# Refining a minibinder against hydroxymyristoyl-ACP dehydratase

The starting design was a 66-residue minibinder directed at a hydroxymyristoyl-ACP dehydratase from Saprospiraceae. Every structure and outcome described here was computed rather than measured.

Target sequence: MLKDDFFFITHFLQKESNILLFEIKLNKDHEIFDGHFPDFPIVPGVFTLQMIKELTEYHLNLSMNVISINKLKFLTPINPNEHINLQVEINYTFSESEVYINTASIFSGQITFFKLNKAVYKY

Starting binder: MNEILEIEDSNGGILEIIFFEDGSFKIEITPNAKEALAEFASEVEEGKLSKEETIEKLLDYLPDIQ

The binder's first strand lay alongside a target strand, with Glu6, Glu8 and the following Ser10 forming backbone hydrogen bonds to the target's Asn70, Leu72 and Phe74. Its second helix rested against the target's Val46, Leu49, Ile69 and Phe74, and its tail reached target Pro44.

Each mutant was built on, and compared with, the current lead, the best design up to that point. Replacements always refer to the binder.

## 1. L59F

Leu59, in the second helix, only grazed the target's Val46, Leu49 and Val66. Its replacement was predicted to be neutral and was not kept. Phenylalanine packed against all three, but binder Ile4 lost its hydrogen bond to target Asn70, perhaps offsetting the closer fit.

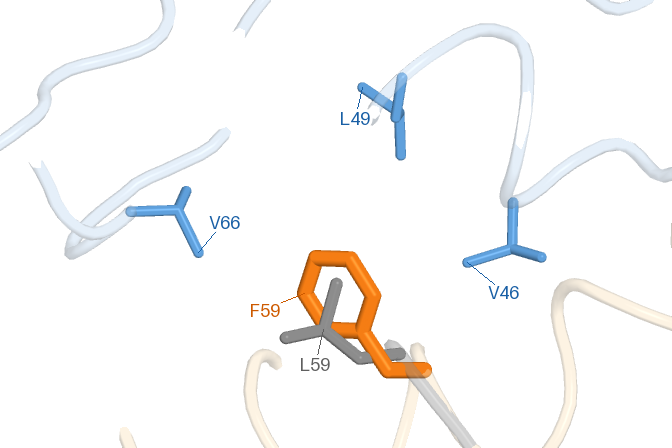
L59F beside target Val46, Leu49 and Val66, with the old side chain gray, the new one orange and target residues blue. These views use one predicted model apiece and draw its polar contacts as dashes; the text goes by what most predictions agree on, which may be fewer bonds.

## 2. E8L + K51I + I65H

Glu8 lay against target Lys73, Lys51 hydrogen-bonded to target Ser68, and Ile65 touched target Phe74. The modelled interface deteriorated sharply, leaving no reliable pose. Two polar contacts and a hydrophobic one had changed character together, so the cause could not be isolated.

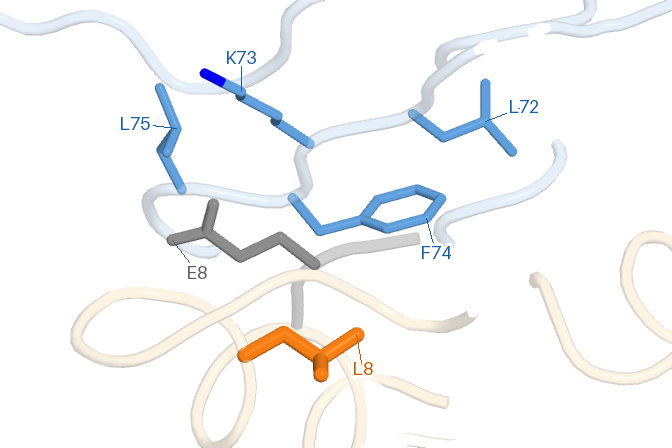
E8L with target Leu72, Lys73 and Phe74.

## 3. I4K + S10I + E28P + I55L

Ile4, Ser10 and Ile55 met the target's Asn70, Pro77 and Ile69, respectively, while Glu28 had no steady contact. The predicted loss was large, and the binder's placement became uncertain. Among other possibilities, proline, which lacks a backbone NH, may have disrupted the binder's third strand.

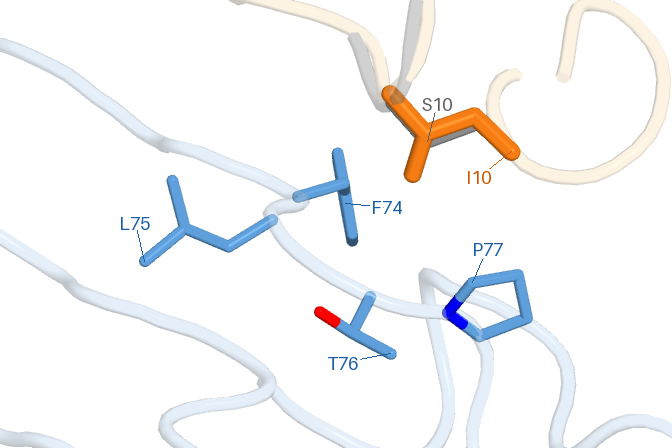
S10I with target Phe74, Thr76 and Pro77.

## 4. I4Y + L59I + P63G + Q66N

Besides Ile4 and Leu59, this mutant altered Pro63, which touched target His36 and Val46, and Gln66, which leaned on target Pro44. It was predicted to be deleterious. Asn66 bonded to the backbone of target Val43 and met target Phe74, but Tyr4 lost the bond to Asn70 and Gly63 the packing on Val46. Those losses may have outweighed the tail's new contacts.

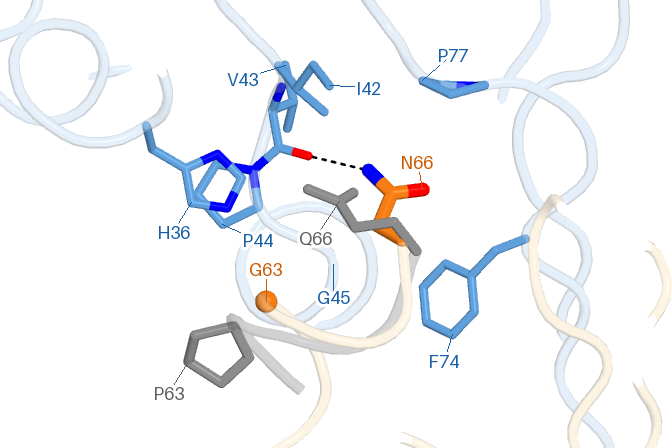
Q66N and P63G with target His36, Val43, Pro44 and Phe74.

## 5. L5Q + E6L + K51E

Leu5 rested on target Ile69, Glu6 formed a salt bridge with target Lys71, and Lys51 bonded to target Ser68. The modelled interaction got much weaker, with no dependable pose. Losing a nonpolar contact, removing one charge and reversing another could all have contributed.

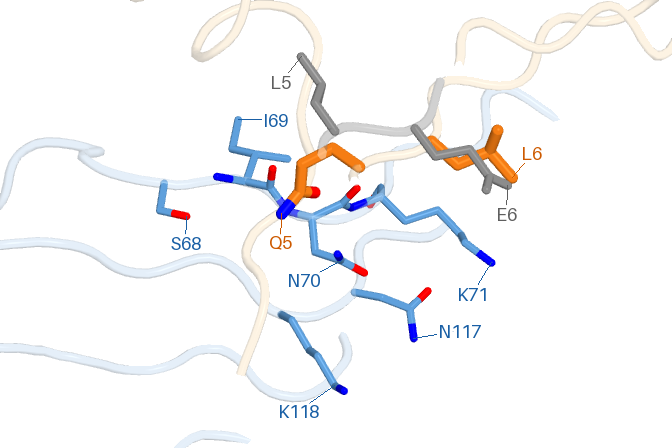
E6L and L5Q with target Ile69, Asn70 and Lys71.

## 6. I7R

Ile7, midway along the first strand, packed against the target's Leu72 and Phe74. This replacement alone was predicted to be strongly deleterious, and no convincing complex emerged. A long, charged side chain probably could not be accommodated against these hydrophobic residues.

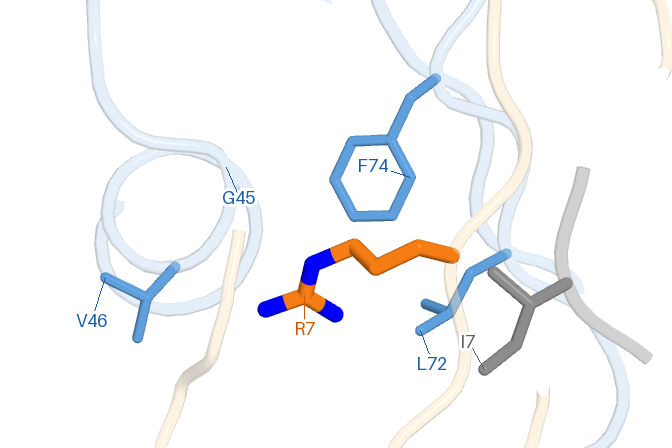
I7R with target Val46, Leu72 and Phe74.

## 7. L5F + E6Q + E8S + Q66P

Leu5, Glu6, Glu8 and Gln66 contacted the target's Ile69, Lys71, Lys73 and Pro44, respectively. A large predicted loss followed, without a trustworthy pose. Removing both negative charges facing the lysines was one plausible cause.

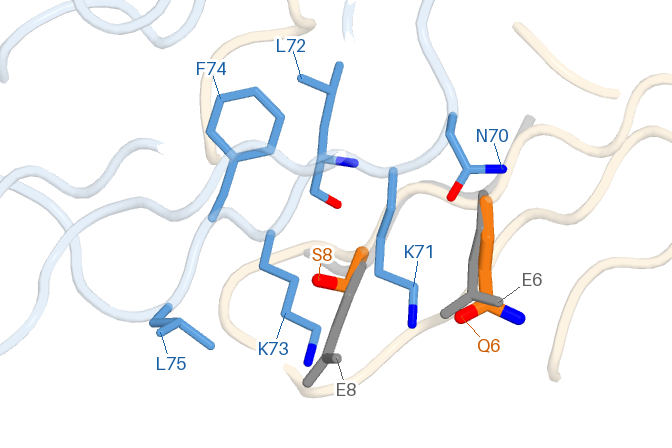
E6Q and E8S with target Lys71, Leu72 and Lys73.

## 8. F20K + F25L + Q66N

Phe20 and Phe25, in the second and third strands, had no steady target contact, whereas Gln66 touched target Pro44. The modelled interface improved, and this mutant became the current lead.

Asn66 hydrogen-bonded to the backbone of target Val43 and Gly45 and packed on target Phe74. Binder Lys51 gained a bond to target Asn70, although Ile4 lost its own and Pro63 slipped off target Val46. The shorter amide may have suited the target loop, but it had also appeared in the weaker mutant 4, and Lys20 and Leu25 could have acted indirectly.

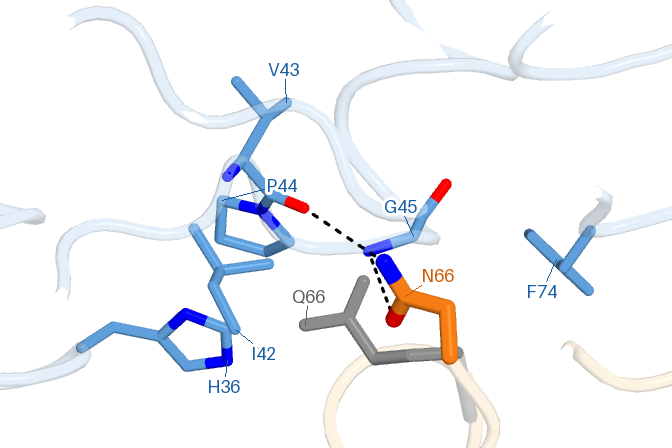
Q66N with target Val43, Gly45 and Phe74.

## 9. E6D + E8R + S10A + L62G

Glu6, Glu8 and Ser10 paired with the target strand, and Leu62 covered target Val46 and Phe74. The modelled interaction weakened greatly, and the pose was unresolved. Arginine may have repelled target Lys73, while glycine removed a hydrophobic side chain and could have loosened the helix.

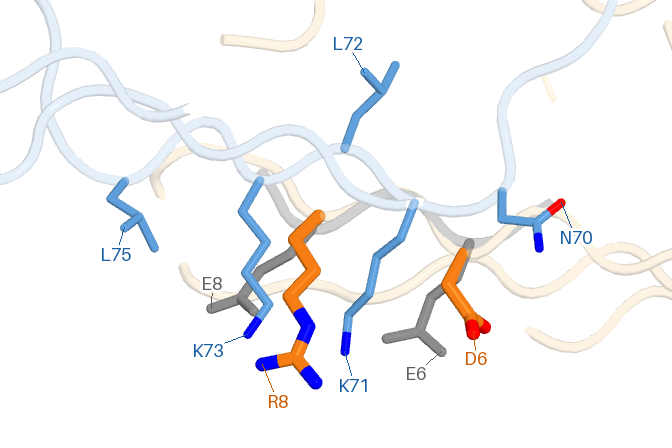
E6D and E8R with target Lys71 and Lys73.

## 10. E8V + D9V + S10L + I55V

Glu8 and Ser10 flanked Asp9, which brushed target Phe74, while Ile55 packed on target Ser68 and Ile69. The combination was predicted to be highly deleterious and gave no credible pose. Three consecutive hydrophobic replacements may have unsettled the end of the paired strand.

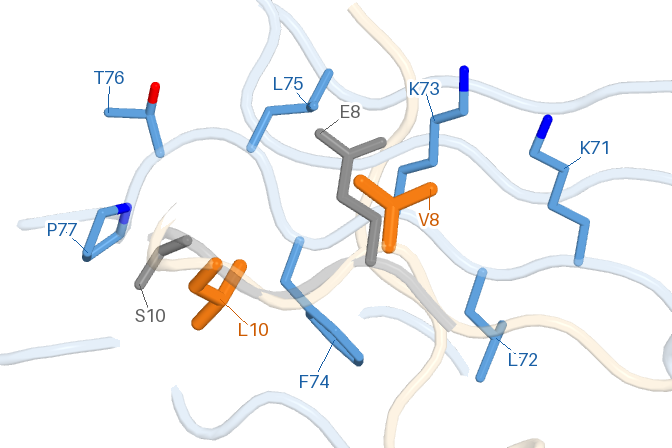
E8V and S10L with target Lys73, Phe74 and Pro77.

## 11. I4S + K51R + Y61F + P63Y

Lys51 bonded to the target's Ser68, Ile69 and Asn70. Ile4 and Pro63 made only glancing contacts, and Tyr61 no steady ones. The predicted effect was neutral, so the current lead stayed.

Ser4 bonded to target Asn70, Tyr63 packed on target Val46 and Phe47, and Arg51 switched to the backbone of target Ile67. Meanwhile binder Asn66 lost its hydrogen bonds and packing, so gains and losses apparently balanced.

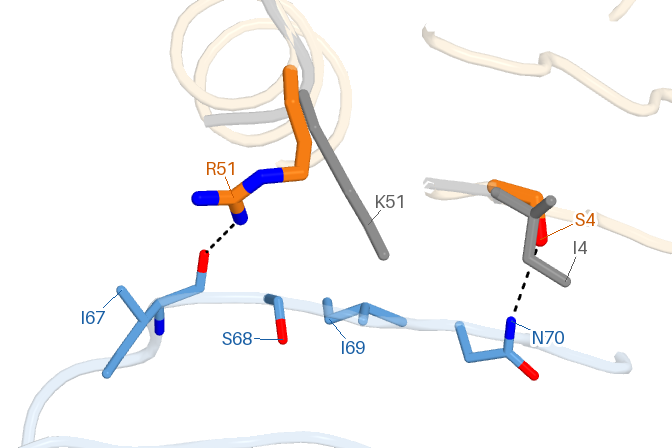
K51R and I4S with target Ile67, Ser68 and Asn70.

## 12. A38K + E43D + T54A

Ala38 and Glu43, in the first helix, and Thr54, in the second, had no steady target contact. The modelled interface deteriorated severely. The pose shifted, binder Ile7 left target Phe74, and binder Lys51 lost its bonds to target Ser68 and Asn70. The new residues made no steady contacts either, suggesting an indirect effect through the binder's fold.

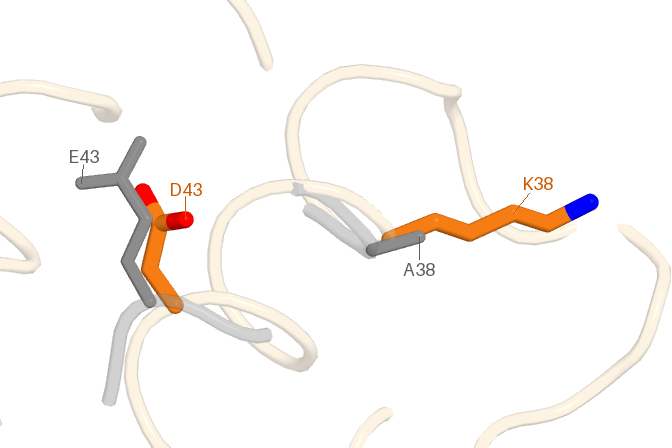
A38K and E43D, with no target residue near enough to draw.

## 13. E8D + K51I + L62M

Glu8 lay on target Lys73, Lys51 bonded to target residues 68–70, and Leu62 touched target Val46 and Phe74. The result was a large predicted loss with no well-defined pose. Although two replacements were conservative, isoleucine could not reproduce lysine's side-chain hydrogen bonds, making it a suspect.

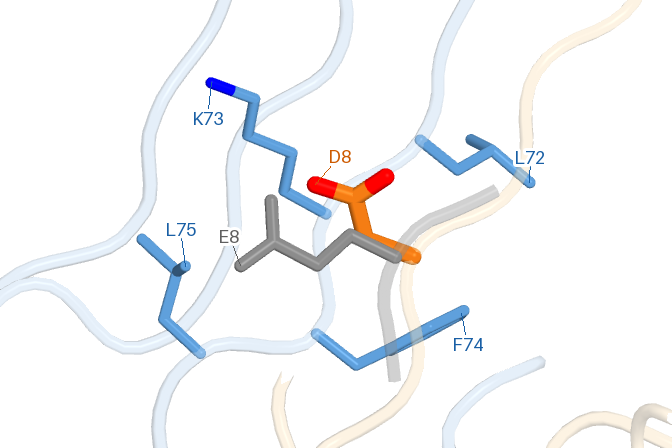
E8D with target Leu72, Lys73 and Phe74.

## 14. L5H

Leu5, in the first strand, packed against target Ile69. With histidine there, the modelled interaction got far weaker and the binder could not be placed reliably. A polar ring was probably a poor partner for that aliphatic side chain.

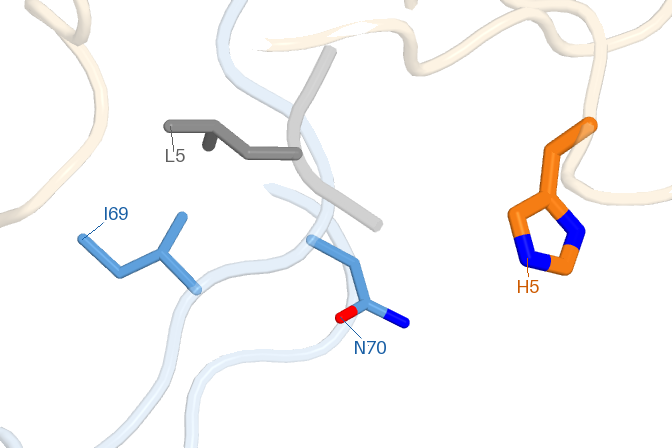
L5H with target Ile69 and Asn70.

## 15. E6L

Glu6 combined backbone pairing with a salt bridge to target Lys71. Leucine was predicted to be deleterious. It kept the pairing and still packed on Lys71, which pointed to the missing charge as the likely cost. Bonds from binder Lys51 to target Asn70 and from binder Asn66 to target Gly45 also disappeared.

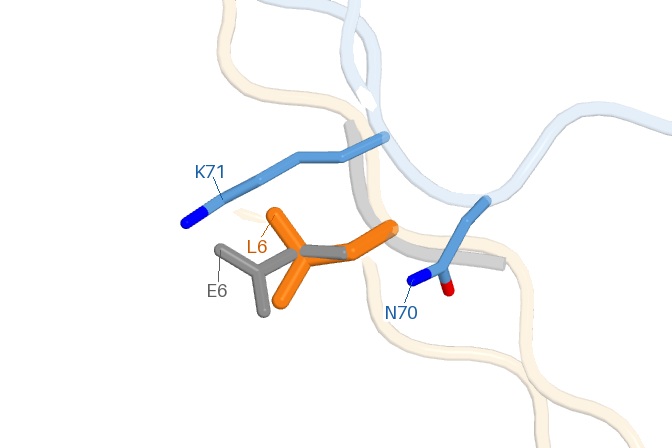
E6L with target Asn70 and Lys71.

## 16. E6I

The same glutamate, opposite target Lys71, became isoleucine, and the modelled interface deteriorated. Pairing and packing again survived, while the salt bridge and binder Lys51's bond to target Asn70 did not. Even a residue well suited to strands apparently could not compensate for the charge.

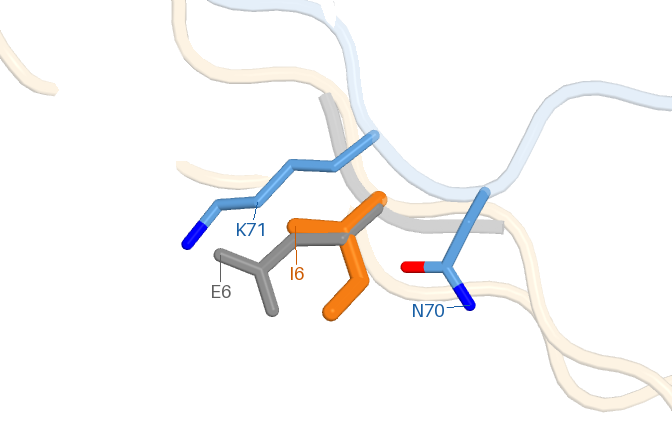
E6I with target Asn70 and Lys71.

## 17. I7R + I55V + L62S + N66L

Ile7, Leu62 and Asn66 all touched target Phe74, and Ile55 lay on target Ser68 and Ile69. The predicted loss was severe, with no reliable pose. I7R had been enough for that in mutant 6, so little could be learned about its companions.

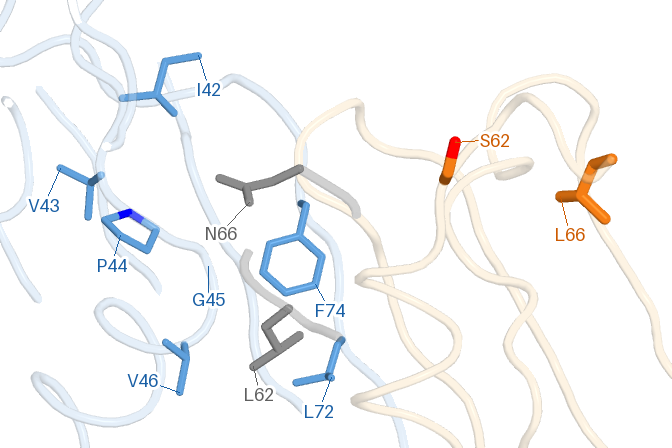
N66L and L62S with target Val43, Gly45, Val46 and Phe74.

## 18. L59F

In the current lead, Leu59 just brushed the target's Val46 and Leu49. Phenylalanine was predicted to be beneficial and was carried forward.

The ring packed against both residues and reached target Val66, probably filling space that leucine had left. Binder Ile4 settled against target Asn70, while binder Leu58 left target Leu72. The same replacement had been neutral in mutant 1, perhaps because it then cost an Ile4 hydrogen bond that this lead already lacked.

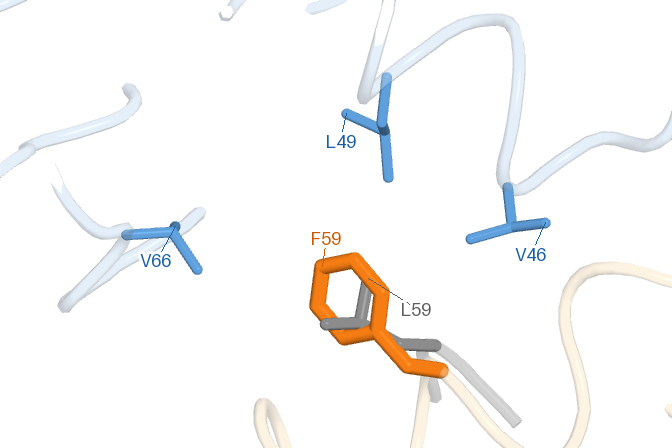
L59F with target Val46, Leu49 and Val66.

## 19. D9I + E52K + P63K + D64Y

Asp9 grazed target Phe74, Pro63 made a backbone hydrogen bond to target His36, and Glu52 and Asp64 had no steady contacts. Together the replacements gave a predicted gain and a new current lead.

The new side chains hardly touched the target, but the binder's tail rearranged. Ile65 formed a backbone hydrogen bond with target Gly45, and Asn66 traded its bonds to target Val43 and Gly45 for one to His36, plus packing on Ile42. Binder Phe59 lost contact with target Val46. Removing proline may have freed the tail, though no replacement was tested alone.

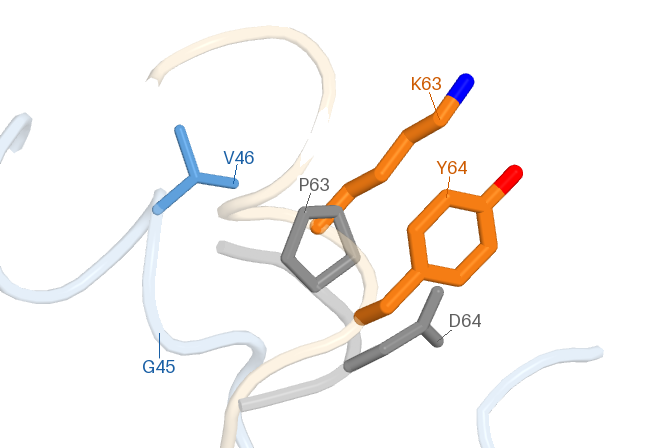
P63K and D64Y with target Gly45 and Val46.

## The best design

Mutant 19 was the best overall, carrying D9I + F20K + F25L + E52K + L59F + P63K + D64Y + Q66N. Its interface was predicted with confidence, and its modelled interaction was far stronger than that of the starting design.

Final binder: MNEILEIEISNGGILEIIFKEDGSLKIEITPNAKEALAEFASEVEEGKLSKKETIEKLFDYLKYIN

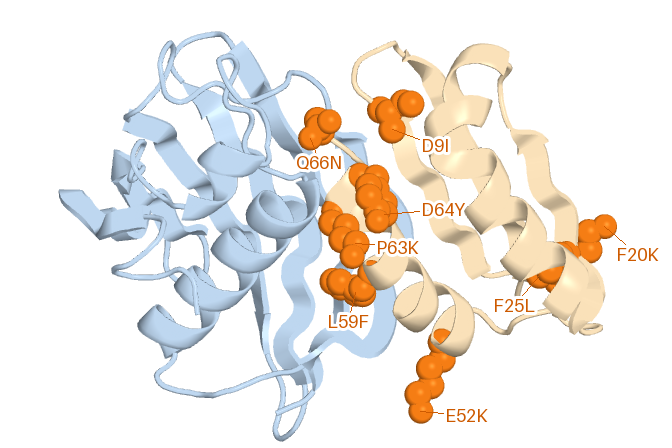
The whole final complex, with the target pale blue, the binder pale orange and side chains that differ from the start as orange spheres.

## What the target wants from a binder

The predictions favored backbone pairing between binder positions 6, 8 and 10 and the target's Asn70, Leu72 and Phe74. Along that strand, they favored hydrophobic Leu5 against target Ile69 and Ile7 against target Phe74. Glutamate at position 6 outperformed leucine and isoleucine beside target Lys71, although the final model showed packing there without the salt bridge.

In the second helix, the best model used Lys51 to hydrogen-bond to target residues 68–70, with Ile55, Phe59 and Leu62 covering the target's Ile69, Leu49, Val66, Val46 and Phe74. Its tail offered Ile65 to target Gly45 and Phe74, and a small amide, Asn66, to target His36 and Ile42. Among these residues, only Phe59 was tested alone, and its benefit depended on the background.

The clearest things to avoid were histidine at position 5, arginine at 7 and aliphatic residues at 6. Every mutant altering Glu8, Ser10, Ile55 or Leu62 also gave a large predicted loss, though always with other replacements present. Even helix positions away from the target could not be assumed safe to change.